# Shaping a nanobody against a ribonucleotide reductase-activating protein

The surface this nanobody covers is a mostly hydrophobic helical patch, bordered by acidic side chains and loops. It belongs to the anaerobic ribonucleoside-triphosphate reductase-activating protein from Eubacteriales. All structures and binding effects here are computed, not measured.

Target sequence: MNWAEIKTNDIANGEGVRTSLFVSGCRHHCKNCFNSITWDFGYGNLFTEETMEEIFDSVDHDWINGITLLGGEPFEPENQKVLVPFLVMFREKFPNKNVWCYTGFTFEEILGTTEPKSRAATDISKEMLSLIDVLVDGPFIEDLHSITLKFRGSSNQRIIDIKKTAEQKKIVLYLE

Starting nanobody: EVQLVESGGGLVQAGGSLRLSCVASGITLSRRMMAWYRQPPGNERDWVATILRKYTFYADSVKGRFTVSRDNAKNTLYLQMNSLEPEDTATYYCWDNRTDIWGQGTLVTVSS

Predicted structure:
């Protein structure tokens, strides 16, 4: 997996103050995508153990609430296989910090309950979901964009509380 | 310079066991993110297992049957494969995340 950017002390991409990891690789190619340079899986730098340590150091402060995964598409199959081990380590090292993830897939696509079955539904995709606290799901749709939306680009996107959704066995929103 | 060489593949009966080895040269395997993949005949390469420091992860199809480990003294990654099934027939590759280098592969054939 490659990554385009790591933003420390980020207040724009999730609730609170965060370190945001912009992954590379996206097959969605949404119209007027905010991060179109990240569509290329080869763009940026290789995600290594040193990269993981840099992220850990960046969040090791009382004012940092957690990490955000975004950029290209974190749920591309190639990206899931790298992000899951990283998230396991993050959860072990920082059990009191949270994980936000932006995805152009829907929650249902990631679970593998759609027809045809989405490429996002992999052998590891459910484990990746279990490592995320808040999922902002769904594609960006320019015609549904509003500057009044908090933490999402368009009104079709949902801000899902993953833990409560799993406990209640229905979609539970973190924010409306 | 940097090489990964898989070995230990072969023909085995269903229900049998094999241990694959991936010997590294030009790098030290300790604490690295490394993985096993497999390519069934006529299909794409599928993820099998990952090791990162002390953590291990497995595809659902192999969970409970396969174990990934490493021996830092021998600079070798292992895949222990138990309760083998015909569907496990594939060429198995090791991969190193830091270098993005693959081995040449070792063929495993599971007969019924």
């Amino acid at each position: 997996m490659n990554w385009a950017e790591i933003k420390t002390n980020d207040i724009a991409n999730g609730e609170g103050v965060r370190t945001s990891l912009f992954v590379s690789g996206c097959r969605h190619h949404c119209k007027n995508c905010f991060n179109s340079i990240t569509w290329d899986f080869g763009y940026g730098n290789l995600f290594t153990e040193e990269t993981m340590e840099e992220i850990f150091d960046s969040v090791d402060h009382d004012w940092i609430n957690g990490i955000t995964l975004l950029g290209g598409e974190p749920f591309e199959p190639e990206n899931q296989k790298v992000l899951v081990p990283f998230l396991v380590m993050f959860r072990e090292k920082f059990p009191n910090k949270n994980v936000w993830c932006y995805t152009g897939f829907t929650f249902e696509e990631i679970l593998g309950t759609t027809e045809p079955k989405s490429r996002a539904a992999t052998d590891i995709s459910k484990e990746m979901l279990s490592l995320i606290d808040v999922l902002v799901d769904g594609p960006f749709i320019e015609d549904l964009h509003s500057i009044t939306l908090k933490f999402r680009g368009s009104s079709n996107q949902r801000i899902i509380d993953i833990k409560k959704t799993a406990e209640q066995k229905k979609i539970v929103l973190y924010l409306e | 310079e940097v090489q990964l060489v898989e070995s230990g593949g072969g023909l085995v009966q269903a229900g049998g066991s094999l241990r694959l080895s991936c010997v590294a040269s030009g790098i030290t395997l300790s604490r690295r993110m490394m993985a096993w993949y497999r390519q069934p005949p006529g299909n794409e390469r599928d993820w099998v297992a990952t090791i990162l420091r002390k953590y291990t992860f497995y595809a659902d199809s192999v969970k409970g049957r396969f174990t990934v480990s490493r021996d830092n003294a021998k600079n070798t990654l292992y895949l222990q494969m138990n309760s083998l099934e015909p569907e496990d027939t594939a060429t198995y590759y090791c991969w190193d995340n830091r270098t993005d280098i693959w081995g040449q592969g070792t063929l495993v054939t599971v007969s019924s």

Numbering runs sequentially along each chain, without an antibody scheme. Each design edits the best design so far and is compared with it.

## 1. Y55H

In the binder's CDR2, Tyr55 lies against target Val88, Met89 and Glu92, hydrogen-bonding to the glutamate. With histidine, predicted binding is stronger, and the edit is kept. His55 retains the Val88 contact and the hydrogen bond, so a smaller polar ring seems sufficient, though the contacts do not explain the gain.

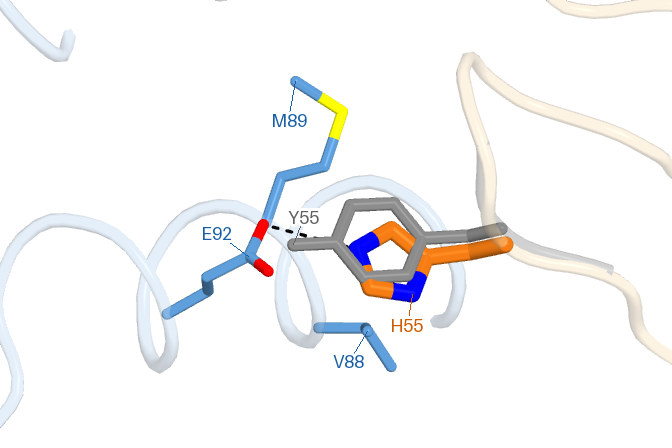
Y55H beside target Val88, Met89 and Glu92, with the old side chain gray, the new one orange and target residues blue. The close-ups each come from a single predicted structure, whose polar contacts are dashed; the text goes by what most predictions agree on, which may be fewer bonds.

## 2. L52E + F57I

Binder Leu52 touches target Met52, Pro85 and Met89, while neighboring CDR2 residue Phe57 covers Val84, Pro85 and Val88. The pair brings a large predicted loss and is dropped. No reliable pose emerges. Putting a charge on hydrophobic surface and removing a ring could each be costly.

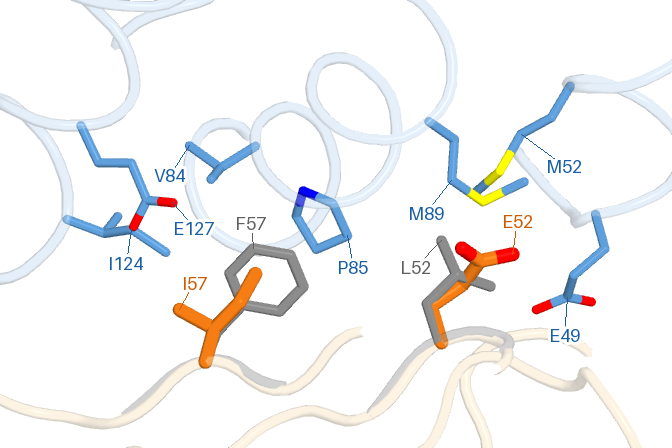
L52E + F57I overlaid on the earlier pose, near target Met52, Val84, Pro85 and Met89.

## 3. H55W + N97D

Binder His55 contacts target Val88 and Glu92, and Asn97 in CDR3 hydrogen-bonds to the backbone of target Phe47. Predicted binding is much weaker, so neither edit stays. The model cannot place this binder confidently. Tryptophan may be too bulky, or aspartate may be unwelcome near the target's acidic border.

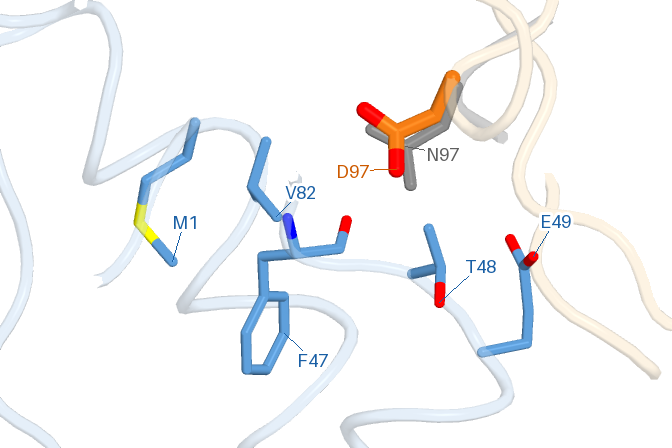
N97D overlaid on the earlier pose, near target Phe47, Thr48 and Glu49.

## 4. M33W + F57W

In CDR1, Met33 rests on target Val82 and Pro85, and its backbone hydrogen-bonds to Glu49. Binder Phe57 covers target Val84, Pro85 and Val88. This design comes out ahead in the prediction and becomes the best so far.

Both tryptophans keep the old contacts. Trp33 adds packing against target Phe47 and Glu49, and Trp57 adds a hydrogen bond to Glu127. Broad rings that can also donate a hydrogen bond plausibly suit a greasy patch with an acidic rim, although their separate contributions are unknown.

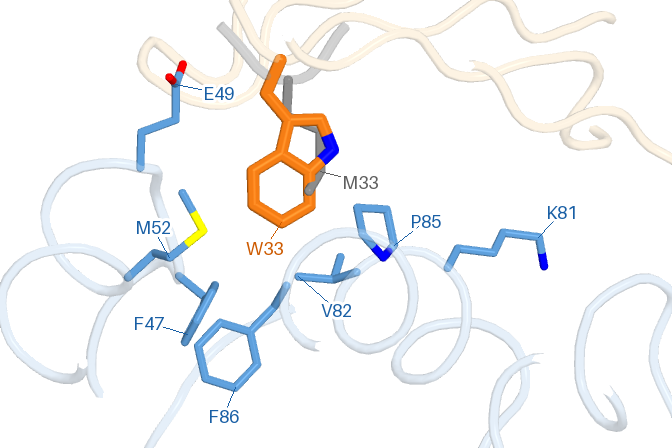
M33W among target Phe47, Glu49, Val82 and Pro85.

## 5. L52R + R53G

Binder Leu52 sits on target Pro85 and Met89. Next to it, Arg53 touches Met89 and forms a salt bridge with target Glu53. The change is predicted to be very damaging and is discarded. With no dependable pose, the cause is uncertain, but it both charges a hydrophobic position and removes an ion pair.

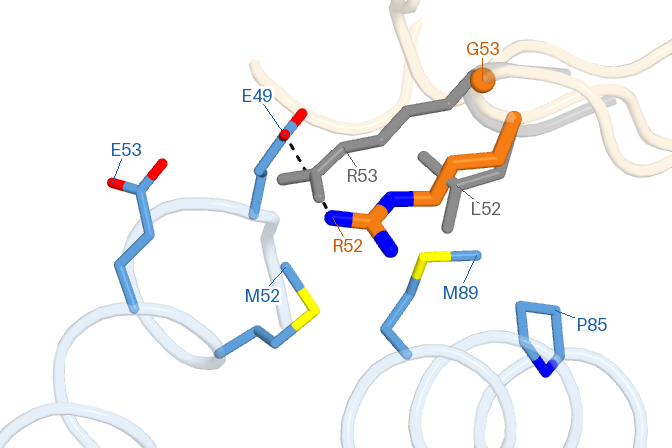
L52R + R53G near target Glu53, Pro85 and Met89.

## 6. L29V + R98S

Leu29 in CDR1 has no consistent target contact, while Arg98 in CDR3 forms a salt bridge with target Glu50. Predicted binding is improved, and both edits carry forward. Val29 also lacks steady contact, and Ser98 only grazes target Thr48 and Glu49. The salt bridge appears dispensable, but the contacts leave the gain unexplained.

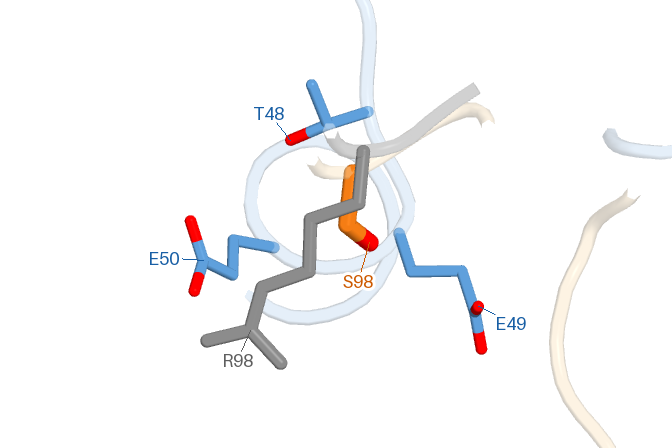
R98S beside target Thr48, Glu49 and Glu50.

## 7. S98L

Binder Ser98 sits just within reach of target Thr48 and Glu49. Leucine comes out behind in the prediction, so serine stays. Leu98 does make contact, leaning on target Glu50, but covering a carboxylate with hydrocarbon may cost more in lost hydration than it returns.

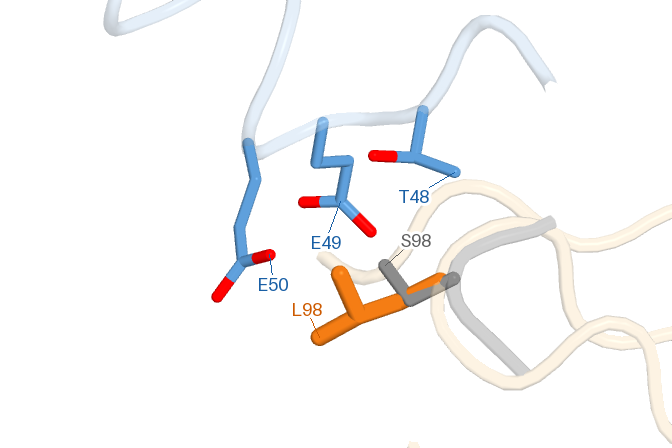
S98L beside target Thr48, Glu49 and Glu50.

## 8. A59S

Ala59 in CDR2 brushes target Asp123. Predicted binding is essentially unchanged, and alanine is retained. Serine makes the same faint contact, its hydroxyl apparently finding no steady partner.

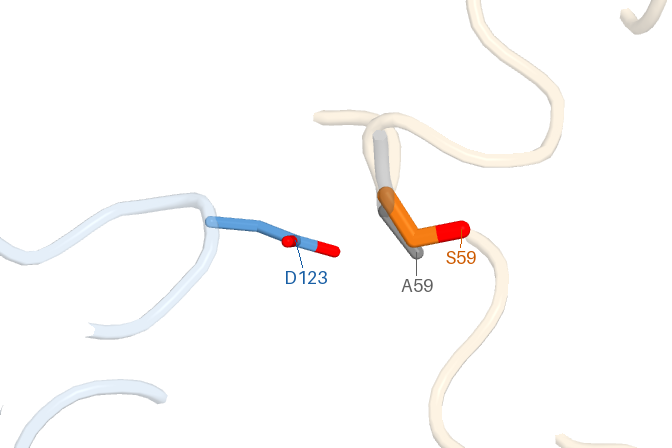
A59S next to target Asp123.

## 9. H55D + W57I

In the best design so far, His55 touches target Val88 and Met89 and hydrogen-bonds to Glu92. Binder Trp57 spans target Val84, Pro85 and Val88 and hydrogen-bonds to Glu127. The result is a large predicted loss, and the pair is set aside.

The pose shifts, and both hydrogen bonds disappear. Asp55 touches only target Met89, while Ile57 lies on Pro85, Val88 and Met89. Neither new side chain can normally donate to a glutamate, which may explain the loss.

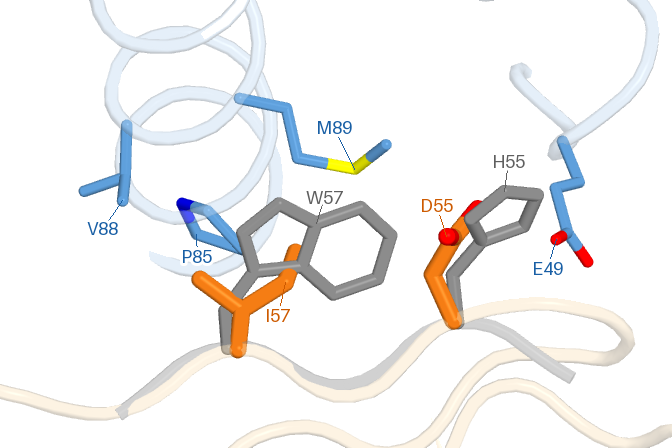
H55D + W57I with the old binder overlaid on the new pose, near target Pro85, Val88 and Met89.

## 10. A59R

Binder Ala59 has only its glancing contact with target Asp123. Arginine is predicted to be tolerated, with no clear gain, so alanine remains. Arg59 forms no salt bridge with the aspartate, although binder Arg53 gains one to target Glu49. Nearby opposite charges do not necessarily pair.

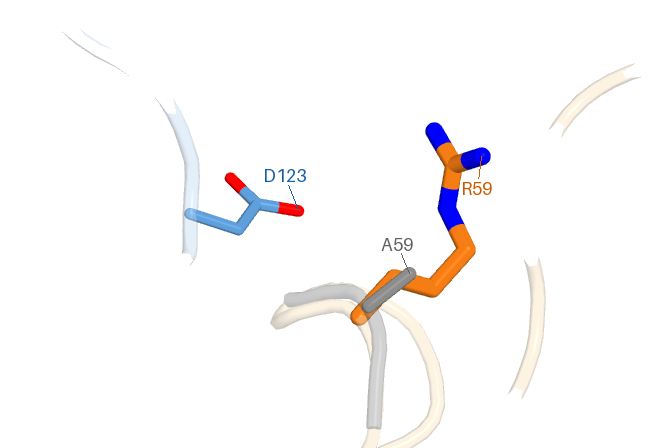
A59R next to target Asp123.

## 11. T50V + R53L

Thr50 in CDR2 skims target Pro85, and binder Arg53 pairs with target Glu53 while touching Met89. Predicted binding is sharply reduced, and the edits are dropped. Val50 remains marginal, and Leu53 keeps the Met89 contact without the salt bridge. That missing ion pair is a likely contributor, though binder Asn97 also loses a hydrogen bond to the backbone of target Glu49.

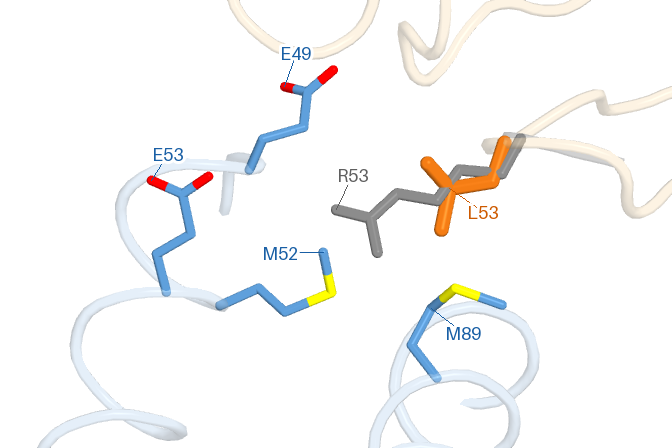
R53L near target Glu49, Glu53 and Met89.

## 12. L52Y + H55F

Binder Leu52 contacts target Glu49, Pro85 and Met89, and His55 supplies the hydrogen bond to Glu92. This design falls far behind in the prediction and is not kept.

Tyr52 gains a hydrogen bond to target Glu49 but leaves Pro85, and binder Trp33 loses its hold on Glu49. Phe55 packs like histidine but cannot hydrogen-bond to Glu92. Crowding by tyrosine or the missing donor could be responsible.

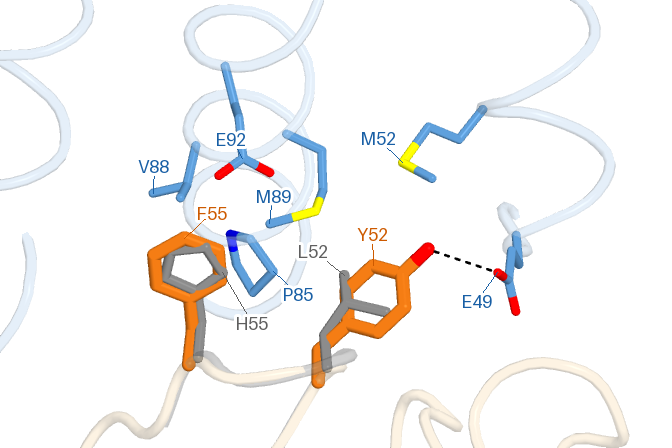
L52Y + H55F among target Glu49, Pro85, Met89 and Glu92.

## 13. W33L + S98K

Binder Trp33 covers target Phe47, Glu49, Val82 and Pro85, while Ser98 lightly touches Thr48 and Glu49. Predicted binding is weaker, so both original residues stay. Leu33 keeps the backbone hydrogen bond to target Glu49 but packs only against Pro85. Lys98 forms a salt bridge with target Glu50, which apparently cannot make up for the lost packing or carries its own cost.

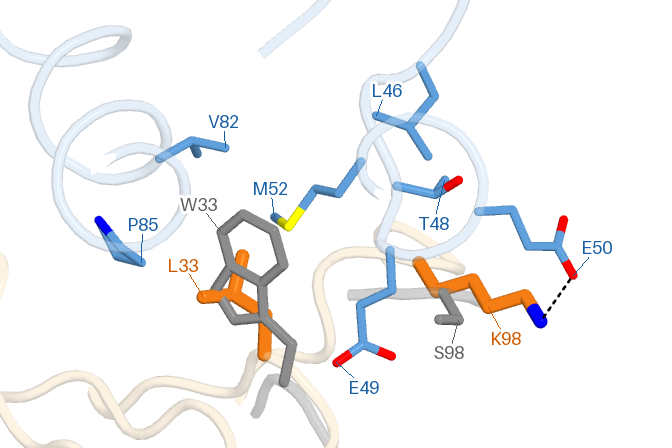
W33L + S98K near target Thr48, Glu50, Val82 and Pro85.

## 14. R53E + A59F

Binder Arg53 bridges to target Glu53 and touches Met89, while Ala59 grazes Asp123. The pair is predicted to be highly damaging and is rejected. Phe59 now rests against target Asp123. The binder's new glutamate keeps the Met89 contact but loses the salt bridge. Reversing charge beside acidic residues is the likelier culprit, though it is not tested alone.

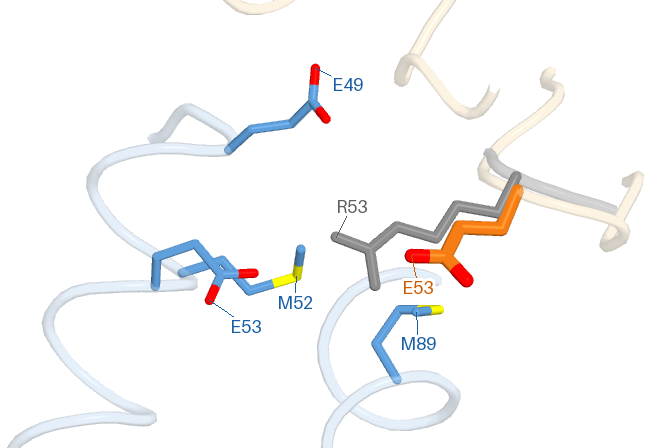
R53E near target Glu49, Glu53 and Met89.

## 15. W57F + D100M

Binder Trp57 covers target Val84, Pro85 and Val88 and hydrogen-bonds to Glu127. In CDR3, Asp100 touches target Leu46. Predicted binding is much weaker, and neither edit survives.

Phe57 and Met100 preserve the packing, but the Glu127 hydrogen bond goes, as does the one from binder Asn97 to the backbone of target Glu49. These losses may matter, and new salt bridges from binder Arg53 and Lys54 do not rescue the design.

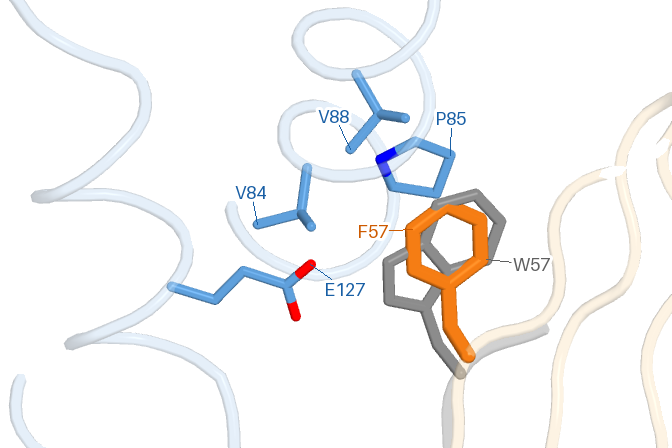
W57F beside target Val84, Pro85, Val88 and Glu127.

## 16. R32N + D100N

Arg32 in CDR1 makes only slight contact with target Glu49, and binder Asp100 lies against target Leu46. The pair gives a predicted gain and is kept.

Asn32 packs against target Glu49 and hydrogen-bonds to it. Binder Arg53 gains a salt bridge to that glutamate, while Trp33 loses its backbone hydrogen bond there. Asn100 still touches target Leu46. Better contact with Glu49 or shedding negative charge near an acidic surface could each help.

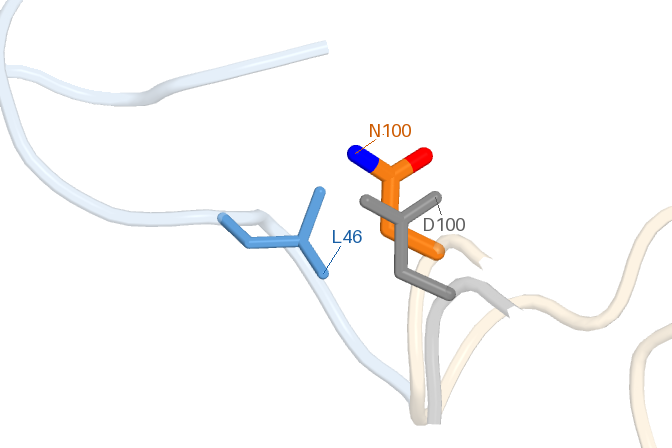
D100N against target Leu46.

## The resulting nanobody

Design 16 is the best overall, combining L29V + R32N + M33W + Y55H + F57W + R98S + D100N. Its predicted binding is much stronger than the starting nanobody's, and its interface is modelled with confidence.

Final sequence: EVQLVESGGGLVQAGGSLRLSCVASGITVSRNWMAWYRQPPGNERDWVATILRKHTWYADSVKGRFTVSRDNAKNTLYLQMNSLEPEDTATYYCWDNSTNIWGQGTLVTVSS

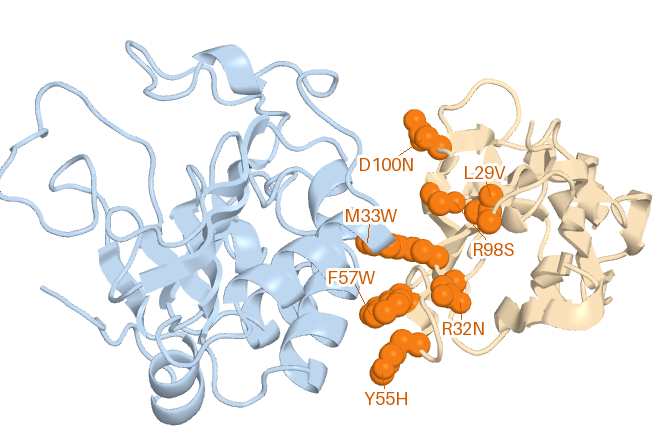
The final complex, with the target pale blue, the binder pale orange and side chains that differ from the start as orange spheres.

## What this target wants

The predictions favor hydrophobic cover over the target's central helix: binder Trp33 on Val82 and Pro85, Leu52 on Pro85 and Met89, and Trp57 on Val84, Pro85 and Val88.

Around the rim, they favor hydrogen-bond donors and well-placed positive charge. Binder Arg53 pairs with target Glu49 and Glu53, His55 bonds to Glu92, Trp57 to Glu127, and Ser30 and Asn32 to Glu49. Binder Asn97 holds the backbone of target Phe47 and Glu49.

Small, polar serine fares best at binder position 98, while position 59 accepts alanine, serine or arginine about equally. The predictions discourage charge at binder position 52, replacing Arg53, shrinking either interface tryptophan at 33 or 57, and adding acidic side chains. Those warnings come from paired edits, so the blame on any single residue remains an inference.